A tryptophan at the end of a helix was the most distinctive residue of this site, which lay on an HTH marR-type domain-containing protein from Actinomycetes. Just beyond it came a loop carrying a glutamate, and nearby a proline opened an acidic helix. The binder was a 92-residue minibinder. All structures here, and every verdict on whether a swap raised, lowered or preserved binding, were computed rather than measured.

Target sequence: MPGRRRSITETEQAVQERLGGFELQREQMAAVANIHRAAAAVRQHLENSVLRPHDLTWTGFVVLWVLWIWGEAETWSVAEEAGISKGTLTGIARTLESRHLVARAPHPDDGRRVLLSLTPEGEELMERLFPAFNAEEAFVATPLSAEDCLRLANGLRAIVAQLEEHGEERRRQLLDGRDLAPRRSGRRSRQ

Starting binder: MSAARFLRRLLEGASYAIFFGAIPDNREAAARVLRVLRRWYDPNSEEVLEELRRIMREAEEVMRANPPDSEEGRVARALYNIAKLIYDSLTS

Predicted complex (target, then binder):
């Protein structure tokens, strides 16, 4: 019967049955494919639950979180830490400023550069919001032990580091000198 | 939120930024904290000055209770140094 979303396990079983004749890097395929599914599911849950009452999108929350953790920062730095383009950040910062959660100020050494920081209201919001957000992170990770969470986090950091350190060289090798511009949704990773 | 709570939050963030190397030195961290604080509160208020003194005393207690090379000891050292730089600049 159509209409029921298939579980991750059902999908993986179907892949095994249809692709059993191929020589596959099975563990790597499972890990990489499930990064996408997990990220989408986690973001959707957190955005539609703990963030919704505050009228925050995922990226709006991430901008607040970056400022909450690091304090005053330049727009390019906030965009880099949040994993979004500078153009996307500009729109989010304007919205958060109109809500009196974020303030913009010129850099003391170069007035063309913009600094972002939380207002007292933004700090107060994050003090209330983050414990609730973290509690939902614990709910999301309920099936995993603390050790499993650490192993998962370390594995994900290692994947990111591999790509940040070696990804461009590998991309160039696979393209064999062809000049195909990368398609990225508004931002290049710097870390 | 109060000036004291806002200041404490800013100093805590700056102390970790020093510990992780995101801010190069205590003077830069102090300048950032003070710049943000004075946008919203009078930095010379008794509330701010008393909170700086309280933070410095608390940081000293943490330093005494922890090895100097521990995370706790190093973060407390940064917190103390930043708070003292701000306090000295406001009272000089």
């Amino acid at each position: 019967m159509p209409g029921r979303r298939r579980s991750i396990t059902e999908t993986e079983q179907a892949v095994q049955e249809r692709l059993g004749g191929f020589e596959l890097q099975r563990e790597q395929m499972a890990a990489v494919a499930n990064i996408h599914r997990a990220a989408a599911a986690v973001r959707q849950h957190l955005e539609n639950s703990v963030l919704r009452p505050h009228d925050l999108t995922w990226t709006g929350f991430v901008v607040l979180w970056v400022l909450w953790i690091w304090g005053e920062a330049e727009t390019w730095s906030v965009a880099e830490e949040a994993g979004i383009s500078k153009g996307t950040l500009t729109g989010i910062a304007r919205t958060l400023e109109s809500r009196h959660l974020v303030a913009r100020a010129p850099h003391p050494d170069d007035g063309r550069r913009v600094l972002l920081s939380l207002t007292p209201e933004g700090e107060e919001l994050m003090e209330r919001l983050f414990p609730a957000f973290n509690a939902e992170e614990a709910f999301v990770a309920t099936p995993l032990s603390a050790e499993d969470c650490l192993r998962l986090a370390n594995g994900l950091r290692a994947i990111v580091a591999q790509l940040e350190e070696h990804g461009e060289e590998r991309r160039r090798q696979l393209l064999d000198g062809r000049d195909l511009a990368p398609r990225r949704s508004g931002r290049r990773s710097r870390q | 939120m109060s000036a004291a709570r806002f200041l404490r939050r800013l100093l805590e963030g700056a102390s970790y930024a020093i510990f992780f190397g995101a801010i190069p030195d205590n003077r830069e961290a102090a300048a950032r904290v003070l710049r943000v604080l004075r946008r919203w509160y009078d930095p010379n208020s008794e509330e701010v000055l008393e909170e700086l003194r309280r933070i410095m005393r608390e940081a000293e207690e943490v330093m005494r209770a922890n090895p100097p090379d521990s995370e706790e000891g190093r973060v407390a050292r940064a917190l103390y140094n930043i708070a003292k730089l701000i306090y000295d600049s406001l009272t000089s």

At the start, the binder's first helix and the following loop reached from target E127 and E123 across to W68 and that tryptophan, W70. Its second helix faced target E72, S117, T119 and P120. Each trial was made on the best design so far, the incumbent.

The first trial was R9Y+V36A. Binder R9 had lain against target W68, hydrogen bonding to its backbone and forming a salt bridge with E123, while binder V36 had rested on target E72 and S117. The pair was expected to weaken the complex greatly. No reliable pose emerged. Tyrosine cannot supply arginine's charge and alanine fills less space than valine, so either swap could have been responsible.

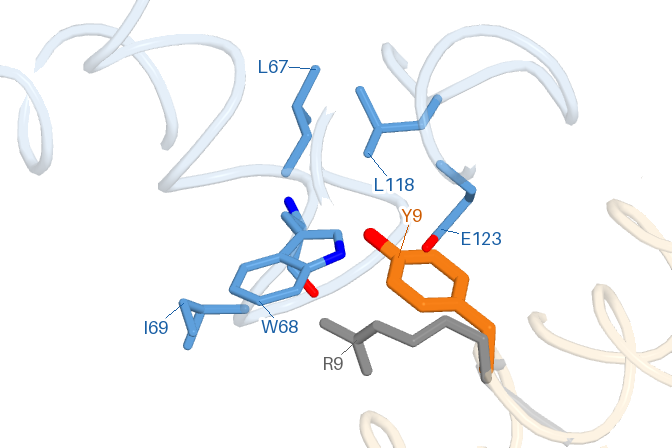
R9Y laid onto the earlier design's pose, with the old side chain gray, the new one orange, and target residues including W68 and E123 blue. The close-ups each come from a single predicted structure, whose polar contacts are dashed; some don't hold up in repeat predictions, and the text doesn't count them.

The second trial, V36Y, changed only that second-helix valine beside target E72 and S117. Predicted affinity fell far below the incumbent's. The binder could not be placed with confidence, probably because an aromatic ring needed more room than the valine had occupied.

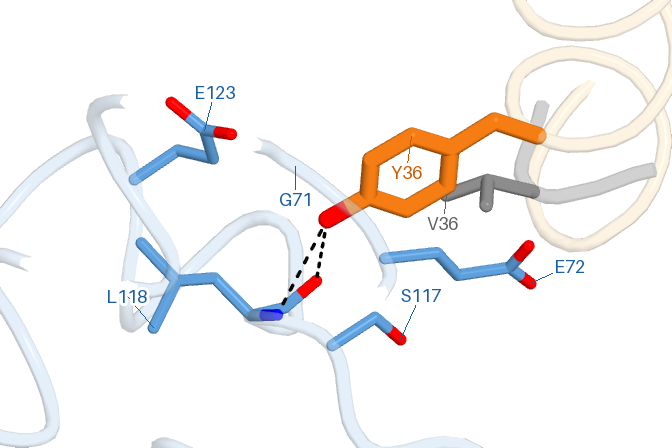
V36Y beside target G71, E72, S117 and L118.

In M1K+V36W, the same valine changed along with the binder's N-terminal methionine, which had touched target P120, E123 and E124. The incumbent was predicted to remain much the better binder. The variant had no dependable pose. Crowding at position 36 would fit the tyrosine result, although the lysine might also have contributed.

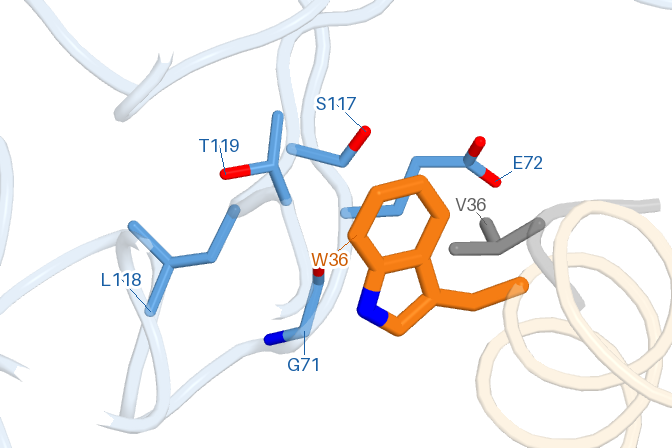
V36W with target E72, S117, L118 and T119.

M1Q+R9A+F20I replaced the methionine near target P120, the arginine spanning target W68 and E123, and a first-helix phenylalanine lying on target W70. This variant showed greatly reduced binding in the prediction. With no trustworthy structure, the swaps could not be weighed separately, though alanine could have kept neither the arginine's salt bridge nor its hydrogen bond.

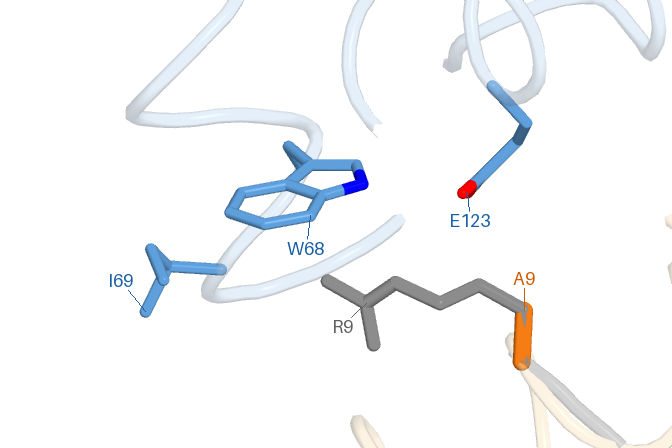
R9A laid onto the earlier design's pose, near target W68, I69 and E123.

R5V+V36L altered binder R5, the salt-bridge partner of target E127, and the valine against target E72 and S117. Judged against the incumbent, it conferred diminished predicted binding. V5 only grazed E127, L36 kept E72 but lost S117, and binder F6 came away from target T119. The missing charge pair and the looser packing were both plausible causes.

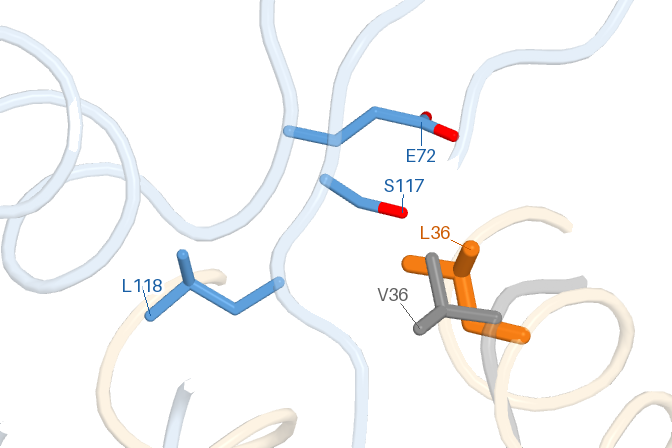
V36L next to target E72, S117 and L118.

F6W enlarged a first-helix ring that sat against target T119, P120 and E123. The swap was expected to weaken the complex substantially. Tryptophan touched the same residues, but binder R9 lost its hydrogen bond to the backbone of target W68. The larger ring may have nudged the helix, keeping its own contacts at the expense of a neighbour one turn away.

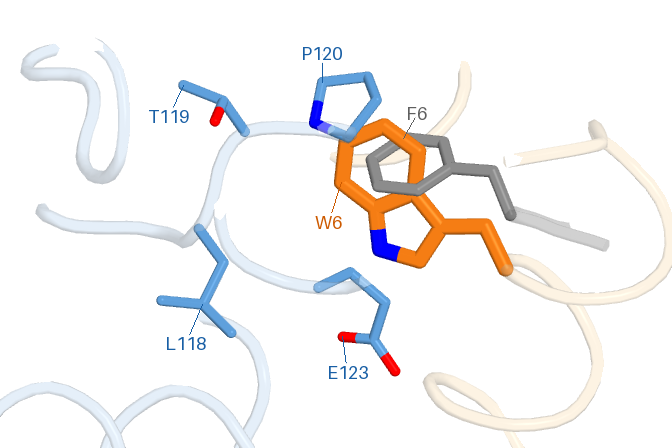
F6W with target L118, T119, P120 and E123.

In L10F+R39L, binder L10 had only brushed target E123, and R39 had skimmed target A103, R104 and A105. Computed affinity decreased sharply relative to the incumbent. No convincing pose was found, and such faint original contacts did not explain the loss. Disturbed packing within the binder or the removal of a positive charge near an acidic surface might have mattered.

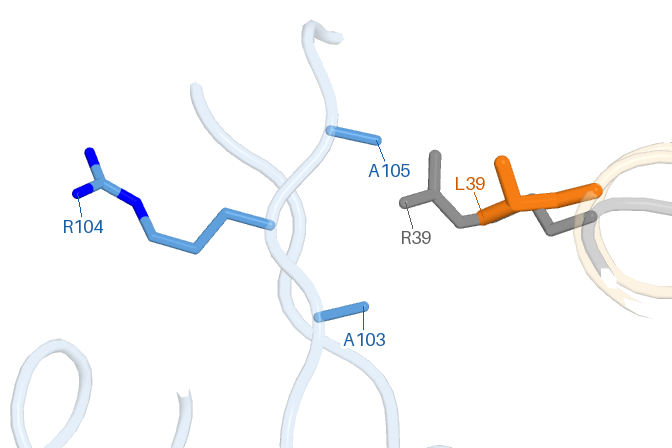
R39L laid onto the earlier design's pose, by target A103, R104 and A105.

Y41R replaced a tyrosine in the loop after the binder's second helix, where it leaned on target P120. The prediction left the incumbent far ahead as a binder. The variant's placement was uncertain. Aromatic rings stack well against proline, and a flexible, charged arginine was probably a poor substitute.

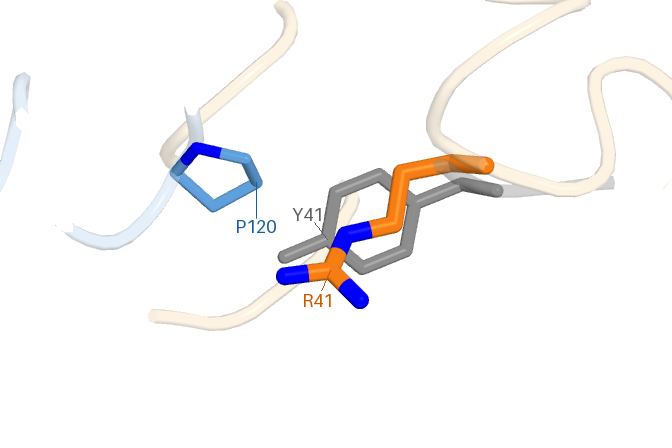
Y41R laid onto the earlier design's pose, beside target P120.

G13Q added a side chain to the first helix, where glycine had scarcely reached target I69. The variant showed improved predicted binding and became the incumbent. Q13 hydrogen bonded to the backbone of target W68 and to E123, and lay against G71. It apparently filled a vacant polar space and reinforced the region already held by binder R9. Replacing glycine may also have steadied the helix.

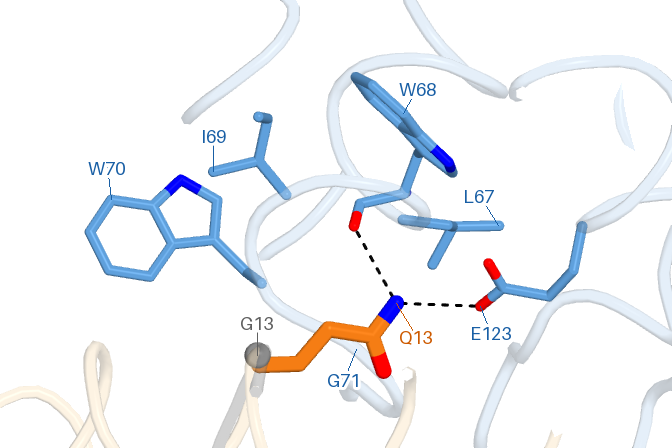
G13Q among target W68, I69, G71 and E123.

With Q13 in place, R32W changed a second-helix arginine that touched target E72 and hydrogen bonded to its backbone. Against the new incumbent, it conferred weaker modelled binding. W32 still touched and hydrogen bonded to E72, and binder W40 gained target A103, but binder F6, A22 and V36 lost target T119, W70 and E72, respectively. The bulky ring seemed to have shifted how the whole binder sat.

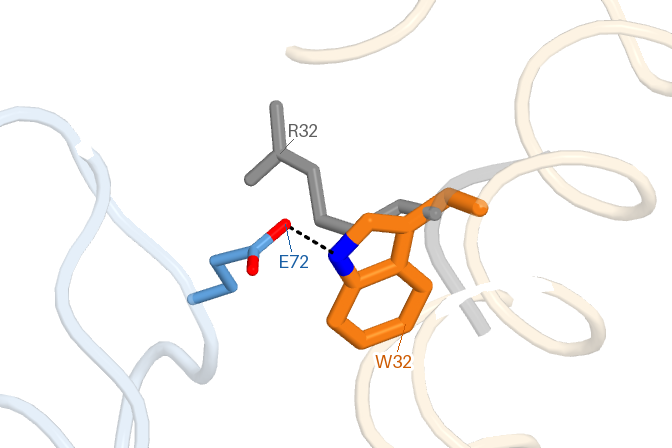
R32W next to target E72.

Q13I+R39A replaced the glutamine bonded to target W68 and E123, along with binder R39, which in this incumbent formed a salt bridge with target E72 and a hydrogen bond with S117. The swaps were expected to weaken the complex severely. There was no reliable pose to inspect. Neither new side chain could form hydrogen bonds, which suggested a cause without singling out either position.

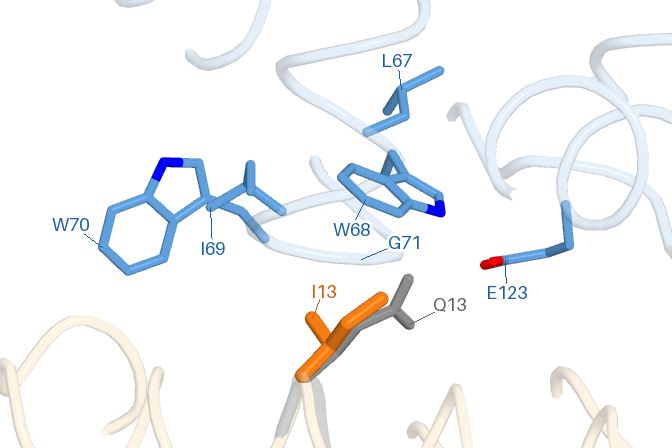
Q13I laid onto the earlier design's pose, among target W68, I69, G71 and E123.

I18V+P24K involved a first-helix isoleucine and a proline in the following loop, neither in steady contact with the target. Predicted affinity increased over the incumbent's, and both swaps were carried forward. The new residues also made no lasting contact, so the interface offered no explanation. An effect on the binder's fold or overall charge was possible.

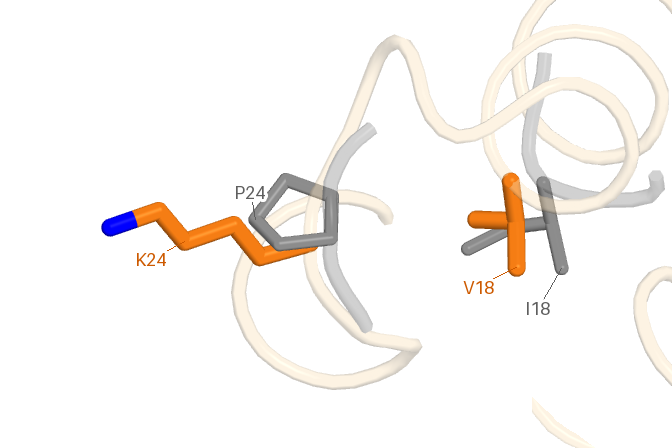
I18V+P24K, with no target residue close enough to be drawn.

R9Y+R35Y put tyrosines in place of binder R9, at target W68 and E123, and binder R35, which paired with target E72 and rested on P108. The incumbent was predicted to be the better binder by a wide margin. The variant found no convincing position. Every trial replacing R9 had gone this way, consistent with a need for its charge, but none had changed it alone.

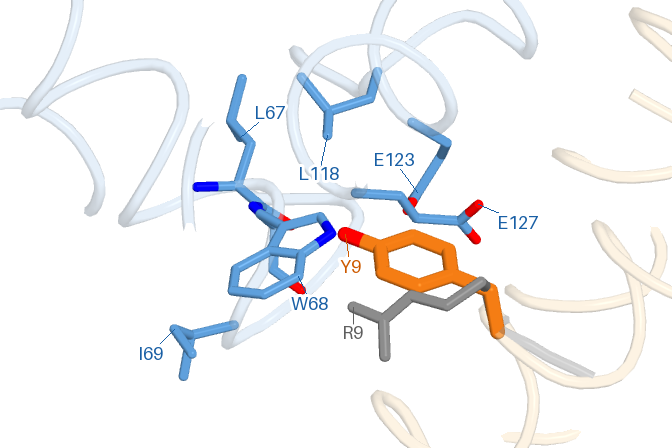
R9Y laid onto the earlier design's pose, near target W68, E123 and E127.

R5K+R35F changed the arginine paired with target E127 and the one at target E72 and P108. This variant showed much poorer computed binding. Its pose was unresolved. Lysine kept a positive charge whereas phenylalanine did not, making R35F the likelier culprit, although lysine's shorter reach could also have counted.

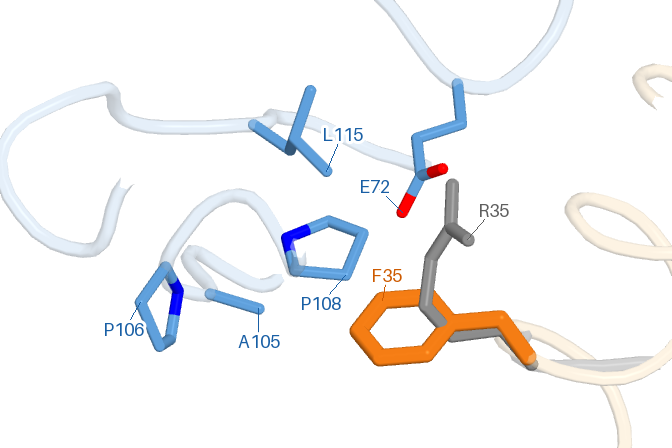
R35F laid onto the earlier design's pose, with target E72, P108 and L115.

F20K exchanged the binder's ring on target W70 for a lysine. Judged against the incumbent, it diminished predicted binding. K20 made no steady target contact. Binder Y16 picked up target W70 and binder W40 reached target A103, but binder R39 lost its salt bridge to target E72. The new packing presumably failed to make up for those losses.

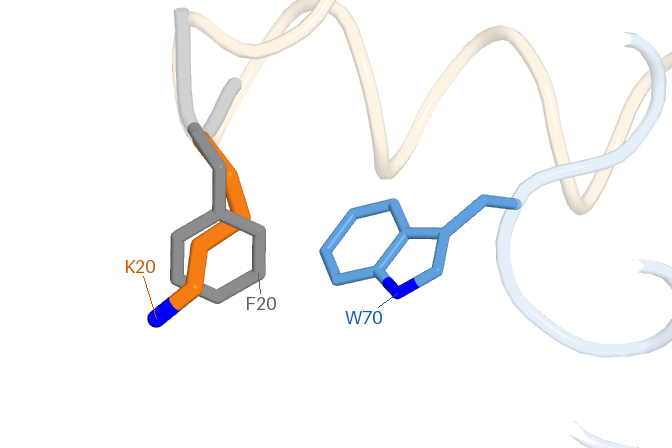
F20K beside target W70.

L11V+F20K+W40Y combined that same swap at target W70 with changes to binder L11, which had no steady target contact, and W40, which lay on target T119 and P120. Together they were expected to strengthen the complex, and all were kept. Y40 held T119 and P120, both K20 and Y16 of the binder lay against W70, and binder V36 lost target E72. Since F20K alone had fared worse, L11V, W40Y or both probably changed its setting or outweighed its cost.

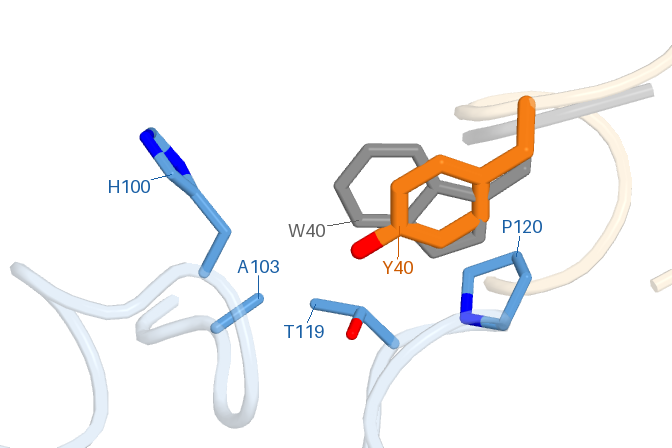
W40Y with target H100, A103, T119 and P120.

L10A+D88E changed a leucine in the binder's first helix and an aspartate in its fourth, neither of which kept a lasting contact with the target. Predicted affinity dropped steeply from the incumbent's. The variant could not be placed reliably, and the contacts did not account for the result. L10 may have supported the binder's own fold, since the variant with phenylalanine there had also fared far worse, but neither trial changed that position alone.

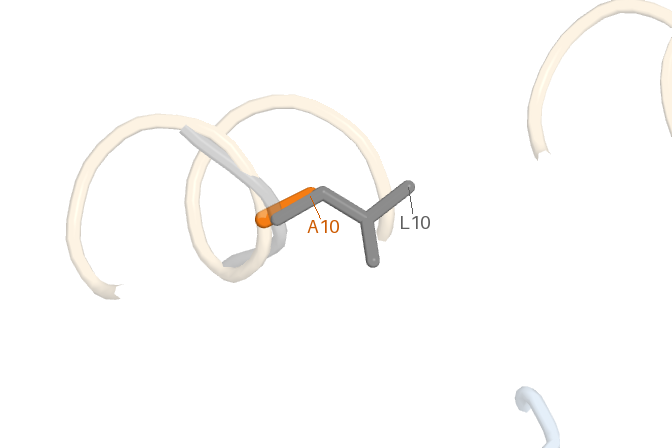
L10A laid onto the earlier design's pose, with no target residue close enough to be drawn.

The best design overall therefore carried L11V+G13Q+I18V+F20K+P24K+W40Y. It was predicted to bind far better than the starting design, and its interface was modelled with confidence.

Final binder: MSAARFLRRLVEQASYAVFKGAIKDNREAAARVLRVLRRYYDPNSEEVLEELRRIMREAEEVMRANPPDSEEGRVARALYNIAKLIYDSLTS

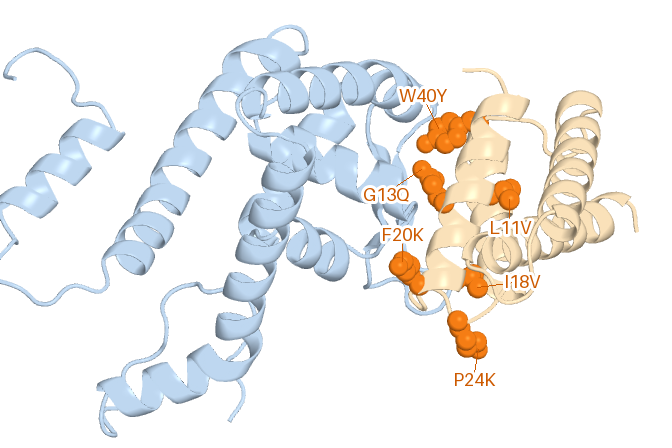
The whole final complex, with the target pale blue, the binder pale orange and the side chains that differ from the start as orange spheres.

The predictions favored a binder that met the target's glutamates with arginines: R5 at E127, R9 at E123, and R35 and R39 at E72. Those arginines were only ever replaced alongside other swaps, so their individual worth remained an inference. The clearest single gain was glutamine at binder position 13, which joined R9 in hydrogen bonding to the backbone of target W68 and also reached E123.

Around this polar centre, the predictions favored moderately sized aromatic rings near target P120, supplied by binder F6, Y40 and Y41 with M1 alongside. Target W70 was covered by binder Y16, K20 and A22, though the lysine was favored only with its companion swaps. Valine at binder position 36 and arginine at 32 fared better than their replacements. The changes to avoid were larger rings at 6, aromatic bulk at 32 or 36, arginine in place of the ring at 41, and uncharged replacements for the salt-bridging arginines.